# Mutating a minibinder against a DUF111 family protein

The starting design is a 73-residue minibinder whose three helices lie against a DUF111 family protein from Bacillota.

Target sequence: MLIQTPTTKKQDRIYKLETNIDDCSGEALGYTMERLFEAGARDVFYHSIYMKKNRPAYQLNVICDETNVEKLEQIIFEETTTIGIRKIKMERSILNRSIQEVKLEYGTVKVKQCELPNGSRYYPEYESVAELSRKYQIPYQQMYQKVLIDCKEMLERNPSR

Starting binder sequence: GYSPEFRRRARELGKRYASRFMNAYPHGLDLLDESDDLEAELAKEGEDDEELLRYARYLGFRRYRRFYRRNFQ

Folding the sequences together gives this model.
């Protein structure tokens, strides 16, 4: 399997910040998530947990670049009652991939092509499929399957080297 | 706040981020990888203003989340 390391200046140093919050409504947590995204978090999510004595709570999770850790931690401390944040350095494995543009008889579509040891896998872009779905009034899932099959046939008949 | 030109550029780039994010959801790909790929492309185009990209990425996420709530939950 081919694995590609990101080539951005971020140097592939990604952290996960997580903390448990037991005295915050889902609405208040939503505001915190918005601030975190605005401040540069790469992803933010939470899930329900139960703490000691079966107290309901949320675990807040933030994915970010190393350079943003301090700023995002400050926001979490400001917007929640937590007194501690767990900080986890992360590594990633990512398939080698590219975007292909395919001209089909019924329209042009963009397809993400991912490389695996035993062949390629294709992911038609949502916007390409949705536009065709609306144009031809075909349900999205049905259009997606047609596009996938036709793009795979086209790209494998004329592989990019 | 931000100047009108900055906001206009951020909205334009935000649409590109949103397009990448919409590809991520149906297949379990994540926002980190999609934004990395786009930012590498933008760097080749000469766009390296970190504050602009950060704000544009946020605008892309808002567009994607609104779309997701409307169409898939």
């Amino acid at each position: 399997m081919l694995i590609q390391t990101p080539t951005t200046k971020k140097q592939d140093r990604i952290y996960k910040l997580e903390t448990n919050i037991d005295d915050c409504s889902g609405e208040a947590l939503g505001y915190t998530m918005e601030r975190l995204f605005e401040a540069g978090a790469r992803d933010v999510f939470y899930h329900s947990i139960y703490m000691k004595k079966n107290r309901p709570a949320y675990q807040l999770n933030v994915i970010c670049d190393e350079t943003n850790v301090e700023k995002l931690e400050q926001i979490i401390f400001e917007e929640t009652t937590t007194i501690g944040i767990r900080k986890i350095k992360m590594e990633r494995s990512i398939l080698n991939r590219s975007i292909q543009e395919v001209k089909l008889e019924y329209g042009t579509v963009k397809v993400k092509q991912c490389e695996l040891p035993n062949g390629s896998r294709y992911y038609p872009e949502y916007e390409s499929v949705a536009e065709l779905s609306r144009k031809y009034q075909i349900p999205y899932q049905q259009m997606y399957q047609k596009v996938l099959i036709d793009c795979k046939e086209m790209l494998e008949r004329n592989p990019s080297r | 706040g931000y100047s009108p030109e900055f906001r206009r550029r951020a909205r334009e780039l935000g649409k590109r981020y949103a397009s990448r994010f919409m590809n991520a959801y149906p297949h379990g790909l994540d926002l980190l990888d999609e934004s990395d790929d786009l930012e590498a492309e933008l760097a080749k185009e000469g766009e390296d203003d970190e504050e602009l990209l950060r704000y544009a990425r946020y605008l892309g996420f808002r567009r994607y989340r609104r779309f997701y709530r409307r169409n898939f939950q």

Helix 1 meets the target around Tyr123, Glu125 and Tyr126. Helix 2 sets Leu32 against target Ile14, Arg42 and Arg92, while its acidic side chains pair with nearby lysines and arginines. Helix 3 rests Tyr58 and Phe61 on the target helix bearing Phe37.

All structures and binding outcomes here are computed rather than measured. Each mutant is made from the current lead, which is initially the starting design.

## Phe67Trp

Does Phe67Trp impair binding to the target? No, predicted binding is left intact. Both rings lean on target Tyr126 from helix 3, so the larger indole seems to do much the same job as phenylalanine. The starting design remains the lead.

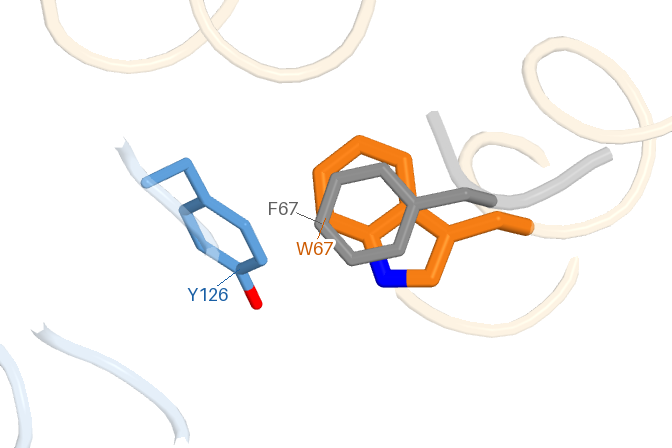
Phe67Trp beside target Tyr126, with the old side chain gray, the new one orange and the target's residue blue. In every panel, a dashed line is a polar contact in that particular model; the description keeps to bonds found in a majority of the models.

## Asn23Arg + Asp33Phe + Tyr58Asn

Is Asn23Arg + Asp33Phe + Tyr58Asn an upgrade over the current lead? No, it is a large predicted downgrade. In the lead, Asn23 hydrogen-bonds to the backbone of target Tyr126, Asp33 pairs with target Arg92, and Tyr58 covers target Glu34, Phe37 and Glu38. The mutant cannot be placed reliably on the target, so its contacts are unknown. Disturbing all three helices at once may be too much.

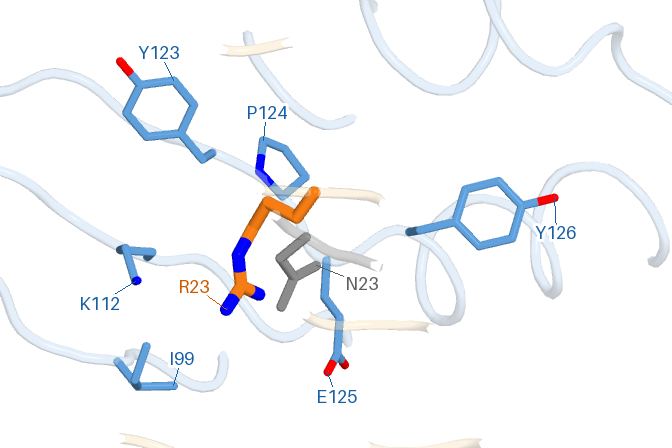
Asn23Arg with target Ile99, Lys112 and Tyr123 through Tyr126.

## Leu32Asp

Is Leu32Asp affinity-enhancing, affinity-reducing or neutral? It is predicted to be strongly affinity-reducing. Aspartate forms salt bridges with target Arg42 and Arg92 and touches Ile63, but gives up leucine's contact with target Ile14 and the backbone hydrogen bond to Arg42. Despite its positive charge, this patch appears to prefer a hydrophobic group, probably because burying a carboxylate costs more than the salt bridges repay.

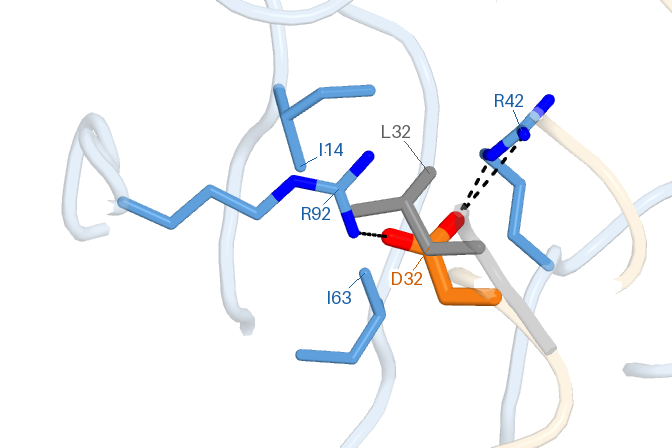
Leu32Asp among target Ile14, Arg42, Ile63 and Arg92.

## Leu29Phe

Does the Leu29Phe mutant retain less affinity than the current lead? No, it is predicted to hold more. Leucine, in the loop between helices 1 and 2, has no lasting contact with the target, whereas phenylalanine reaches target Lys112 and Tyr123. A flat ring suits both a neighboring aromatic and the hydrocarbon stem of a lysine, which likely explains the gain. Binder Met22 and Tyr25 also pick up contacts, and this mutant becomes the lead.

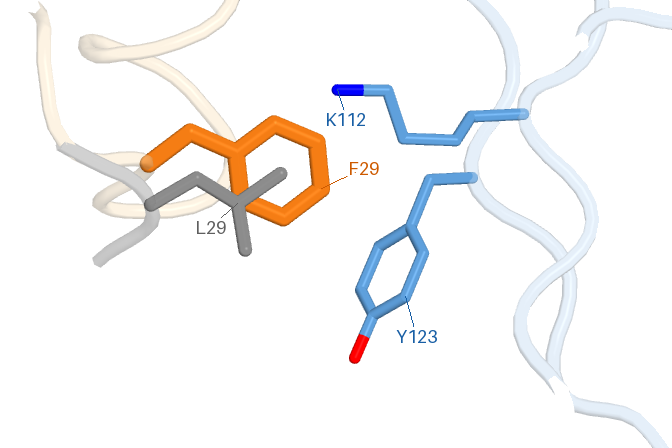
Leu29Phe beside target Lys112 and Tyr123.

## Leu38Val + Asp48Lys

Does Leu38Val + Asp48Lys impair binding? No, modelled binding stays about the same. Neither position 38 in helix 2 nor position 48 in the following loop engages the target steadily, before or after, which fits the tolerance of a shorter side chain and a reversed charge. The lead is unchanged.

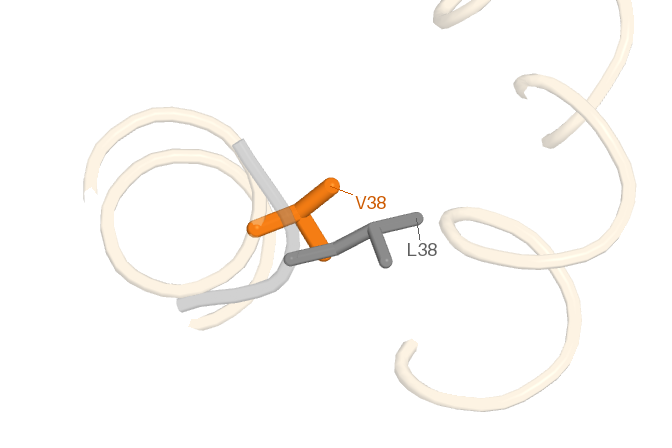
Leu38Val, with no target residue near enough to draw.

## Phe67Trp on the Leu29Phe background

Is Phe67Trp an upgrade now that Phe29 is present? No, it is a sideways move in predicted binding. Tryptophan again takes over the contact with target Tyr126. Hydrogen bonds from binder Leu32 and Tyr58 drop out without an evident net cost, and the lead stays as it is.

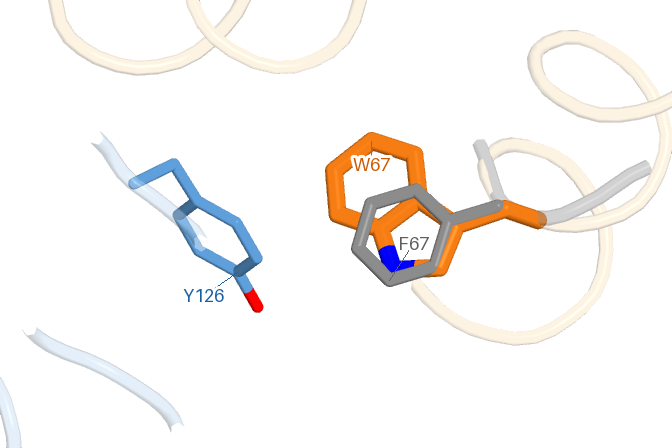
Phe67Trp next to target Tyr126.

## Leu38Val + Phe67Trp

Does Leu38Val + Phe67Trp count as enhancing, reducing or neutral for affinity? It is computed to be neutral. Position 38 still has no steady partner, and position 67 still lies against target Tyr126. Combining these tolerated mutations seems to add nothing, so the lead carries only Leu29Phe.

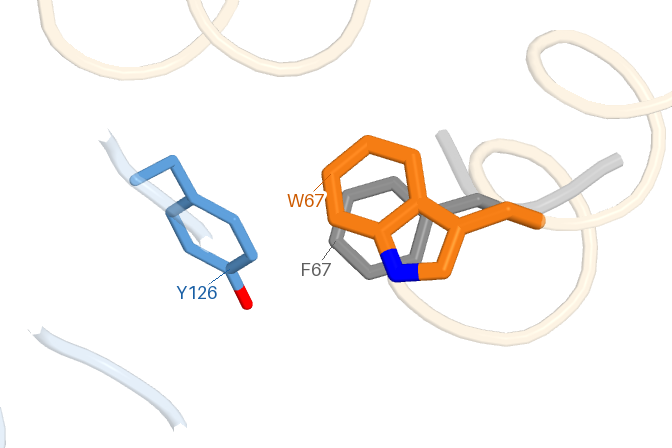
Phe67Trp and target Tyr126.

## Ser19Pro + Phe29Tyr + Phe61Tyr

Does Ser19Pro + Phe29Tyr + Phe61Tyr retain less affinity than the current lead? Yes, it is predicted to retain less. Pro19 touches target Glu127 but lacks serine's hydrogen bond to it, and may distort helix 1. Tyr29 loses target Lys112 and only grazes Tyr123, while Tyr61 stays on target Phe37. The contacts point toward positions 19 and 29, though the effects cannot be separated.

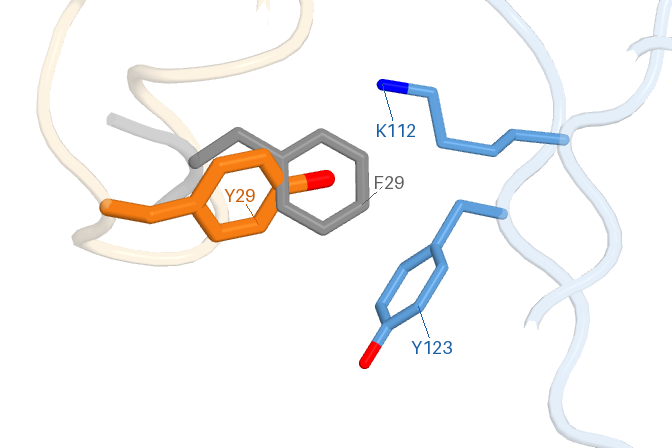
Phe29Tyr with target Lys112 and Tyr123.

## Arg20Phe + Leu32His

Does Arg20Phe + Leu32His impair binding? Yes, predicted binding is impaired. In helix 1, Phe20 trades a salt bridge with target Glu125 for contact with target Ile99, also removing a positive charge near target Lys112. His32 sits against target Ile14, Arg42 and Ile63 but loses Arg92 and the backbone hydrogen bond to Arg42. A polar ring may be a poor substitute for leucine, although either mutation could be responsible.

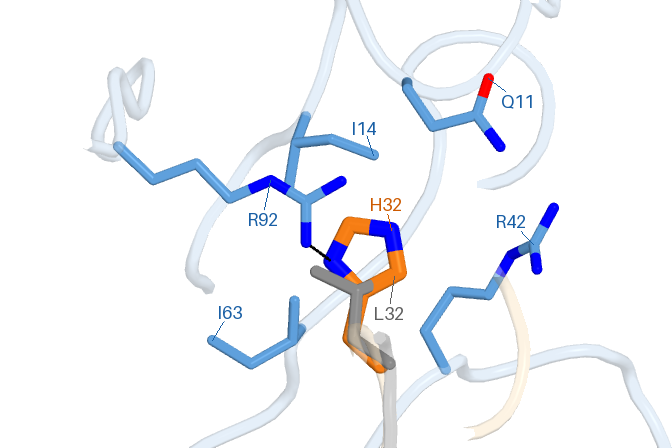
Leu32His among target Gln11, Ile14, Arg42, Ile63 and Arg92.

## Ser35Trp

Is Ser35Trp an upgrade over the current lead? No, it is a steep downgrade in modelled binding. This helix 2 serine hydrogen-bonds to target Arg42; tryptophan instead lies along that arginine and bonds to its backbone. Meanwhile binder Ser19, Met22 and Tyr25 lose contacts around target Tyr126 and Glu127. Changes that far away suggest that the bulky ring shifts how the whole binder sits.

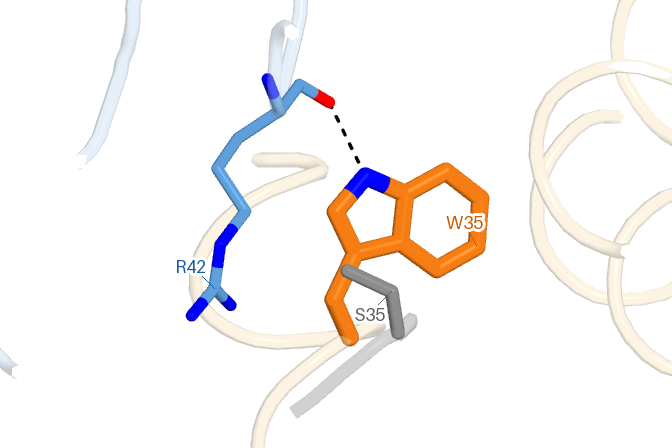
Ser35Trp beside target Arg42.

## Pro26Val + Phe67Trp

Is Pro26Val + Phe67Trp affinity-enhancing, affinity-reducing or neutral? It is predicted to be affinity-enhancing. Both positions touch target Tyr126 before and after, so the contacts alone do not explain the gain. Since Phe67Trp by itself is neutral on this same lead, Pro26Val appears to matter, alone or together with the tryptophan. Valine restores a backbone NH and may let the end of helix 1 settle more comfortably. Both mutations join Leu29Phe in the lead.

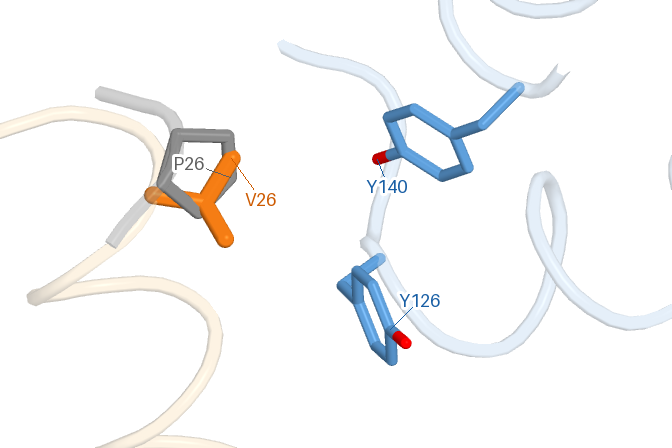
Pro26Val with target Tyr126 and Tyr140.

## Leu31Val + Asp37Tyr + Arg54Lys

Does Leu31Val + Asp37Tyr + Arg54Lys retain less affinity than the current lead? No, it is expected to retain about the same. In helix 2, Val31 keeps the contact with target Asp43, while Tyr37 exchanges salt bridges to target Arg97 and Lys112 for contact along Arg97, Ser98 and Ile99 and a hydrogen bond to the Ile99 backbone. In helix 3, Lys54 stays on target Gly40 but loses the bond to the target Glu38 backbone and nears target Lys71. Gains and losses may cancel, and none of these mutations is kept.

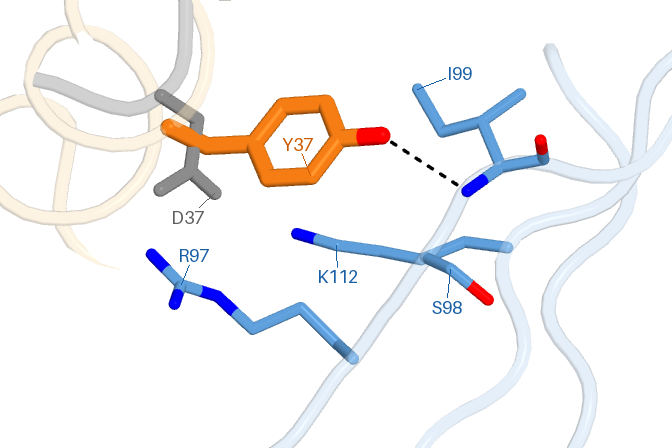
Asp37Tyr with target Arg97, Ser98, Ile99 and Lys112.

## Tyr58Met

Does Tyr58Met impair binding? Yes, computed binding is weaker. The helix 3 tyrosine spreads across target Glu34, Phe37 and Glu38 and hydrogen-bonds to that Glu34, while methionine reaches only Glu38. This target surface seems to reward a broad ring with a polar tip, and methionine offers neither. Tyr58 stays.

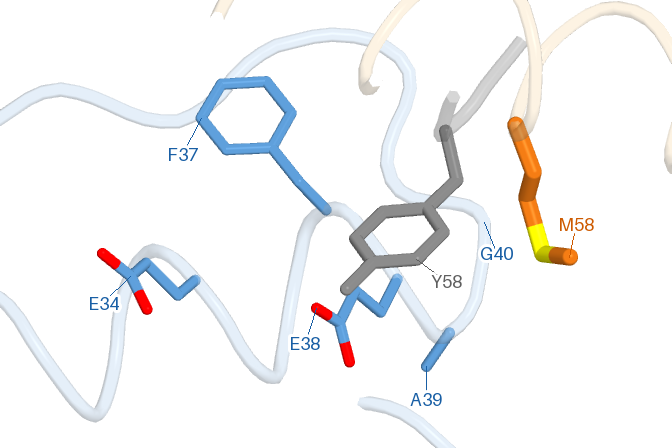
Tyr58Met facing target Glu34 and Phe37 through Gly40.

## Leu32Met + Phe61Met

Is Leu32Met + Phe61Met an upgrade over the current lead? No, it is a predicted downgrade. Met32 keeps leucine's neighbors and adds target Ile63, though without the backbone hydrogen bond to target Arg42. Met61 still touches target Phe37. With so much preserved, the contacts explain little. Flexible methionines may cost more to hold in place, or fit less snugly than a branched chain and a ring.

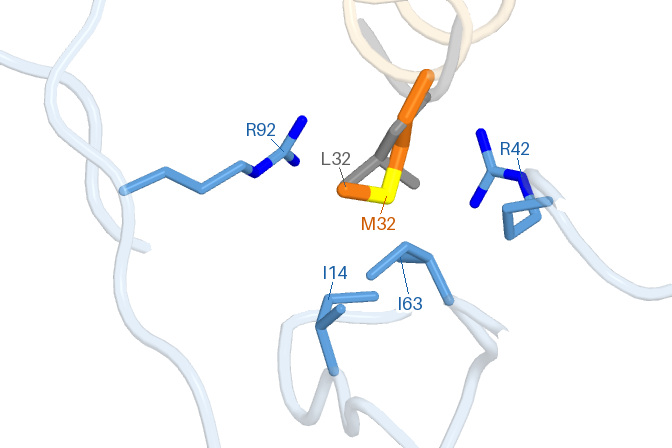
Leu32Met among target Ile14, Arg42, Ile63 and Arg92.

## Ser19Lys + Phe29Trp + Phe61Gly

Does Ser19Lys + Phe29Trp + Phe61Gly enhance affinity, reduce it or leave it alone? It greatly reduces predicted affinity. Lys19 replaces a hydrogen bond to target Glu127 with a salt bridge, and Trp29 remains against target Lys112 and Tyr123. Gly61, however, loses the contact with target Phe37, and glycine tends to destabilize helices. That is a plausible cause, but this mutant does not isolate it.

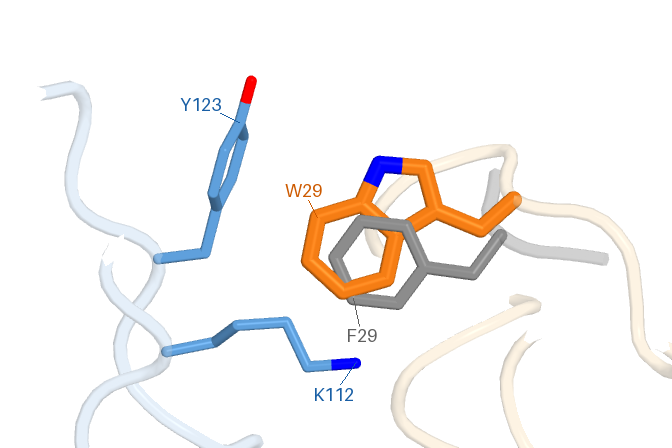
Phe29Trp beside target Lys112 and Tyr123.

## Asn23Asp + Asp36Glu + Asp48Lys

Does Asn23Asp + Asp36Glu + Asp48Lys retain less affinity than the current lead? No, it is modelled to hold more. Asp23 preserves the hydrogen bond to the target Tyr126 backbone, although it puts a negative charge beside target Glu125. In helix 2, the longer Glu36 keeps the salt bridge to target Arg92 and switches from target Arg42 to Lys10, approaching the like charge of target Asp65. Position 48 still makes no steady contact.

Better reach at position 36 may help, but the mixed contacts give no clear explanation and no single mutation can be credited. All three enter the lead.

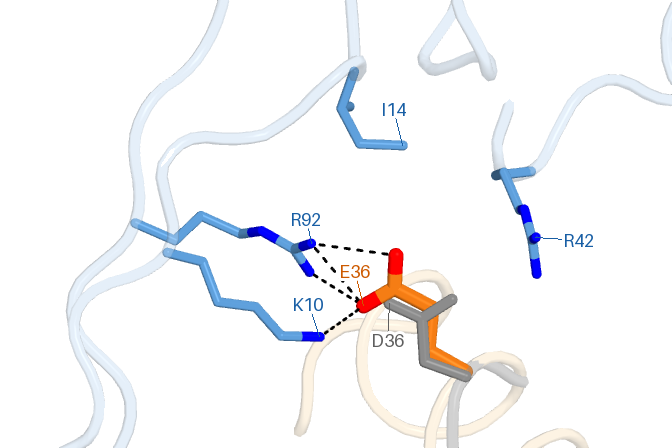
Asp36Glu with target Lys10, Ile14, Arg42 and Arg92.

## Asp23Glu + Leu32Ala + Arg54His

Does Asp23Glu + Leu32Ala + Arg54His impair binding? Yes, predicted binding is severely impaired. In the lead, Asp23 and Arg54 bond to the target backbone at Tyr126 and Glu38, and Leu32 nestles among target Ile14, Arg42, Ile63 and Arg92. No trustworthy arrangement emerges for the mutant complex. Alanine is probably too small for leucine's site, though the other mutations may contribute.

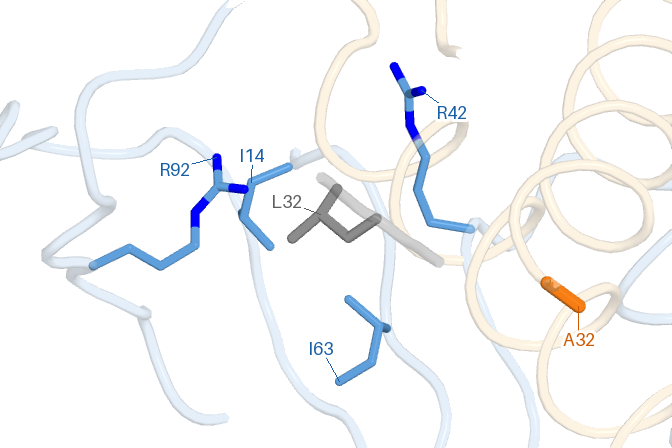
Leu32Ala, laid onto the earlier design's pose, with target Ile14, Arg42, Ile63 and Arg92.

## Arg54Val + Arg57Lys

Is Arg54Val + Arg57Lys an upgrade over the current lead? No, it is a large downgrade in computed binding. Arg54 bonds to the target Glu38 backbone and lies over Ala39 and Gly40, whereas valine merely brushes that stretch. Lys57 stays against target Arg42, but its hydrogen bond moves from the target backbone at Gly40 to that at Arg42. Arginine's reach and hydrogen-bonding head seem valuable at one or both of these helix 3 positions, and both arginines are kept.

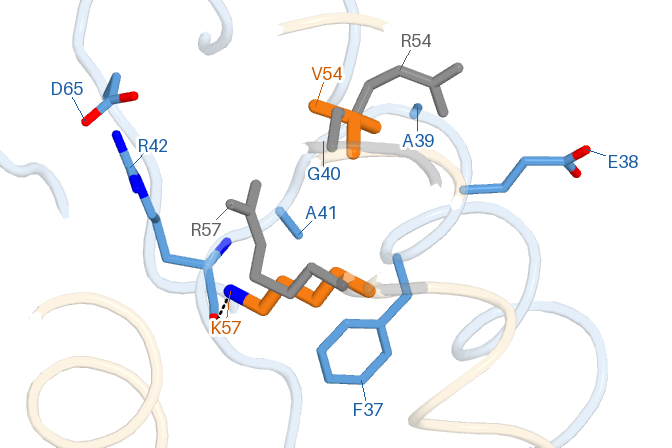
Arg54Val and Arg57Lys with target Phe37 through Arg42 and Asp65.

## Asn23Asp + Pro26Val + Leu29Phe + Asp36Glu + Asp48Lys + Phe67Trp

The best design overall carries these six mutations. Its interface is modelled with confidence, and its predicted binding is far better than that of the starting design.

Final binder sequence: GYSPEFRRRARELGKRYASRFMDAYVHGFDLLDESEDLEAELAKEGEKDEELLRYARYLGFRRYRRWYRRNFQ

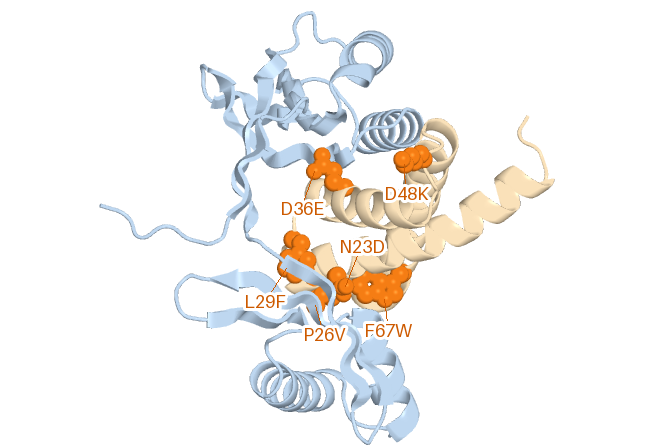
The whole final complex, with the target pale blue, the binder pale orange and the side chains that differ from the start as orange spheres.

## What does this target want from a binder?

The predictions favor well-fitted hydrophobic side chains with polar contacts around them. Leucine is preferred at binder position 32, against target Ile14, Ile63, Arg42 and Arg92. Every mutant replacing it fares worse, although only aspartate is tested alone. Phenylalanine at 29 suits target Lys112 and Tyr123, and tyrosine at 58 suits target Glu34, Phe37 and Glu38.

Evidence from combined mutations also favors phenylalanine at 61 against target Phe37, valine at 26 with an aromatic at 67 around target Tyr126, and arginines at 54 and 57 reaching the target backbone. Acidic residues on helix 2 complement target Lys10, Arg42, Arg92, Arg97 and Lys112, and binder Glu36 is favored in the company of Asp23 and Lys48.

The predictions argue against a carboxylate at 32, a bulky ring in place of the small serine at 35, and removing the rings at 58 or, less certainly, 61. They also caution against judging a mutation by its salt bridges, since a mutant can gain them and still lose much of its predicted affinity.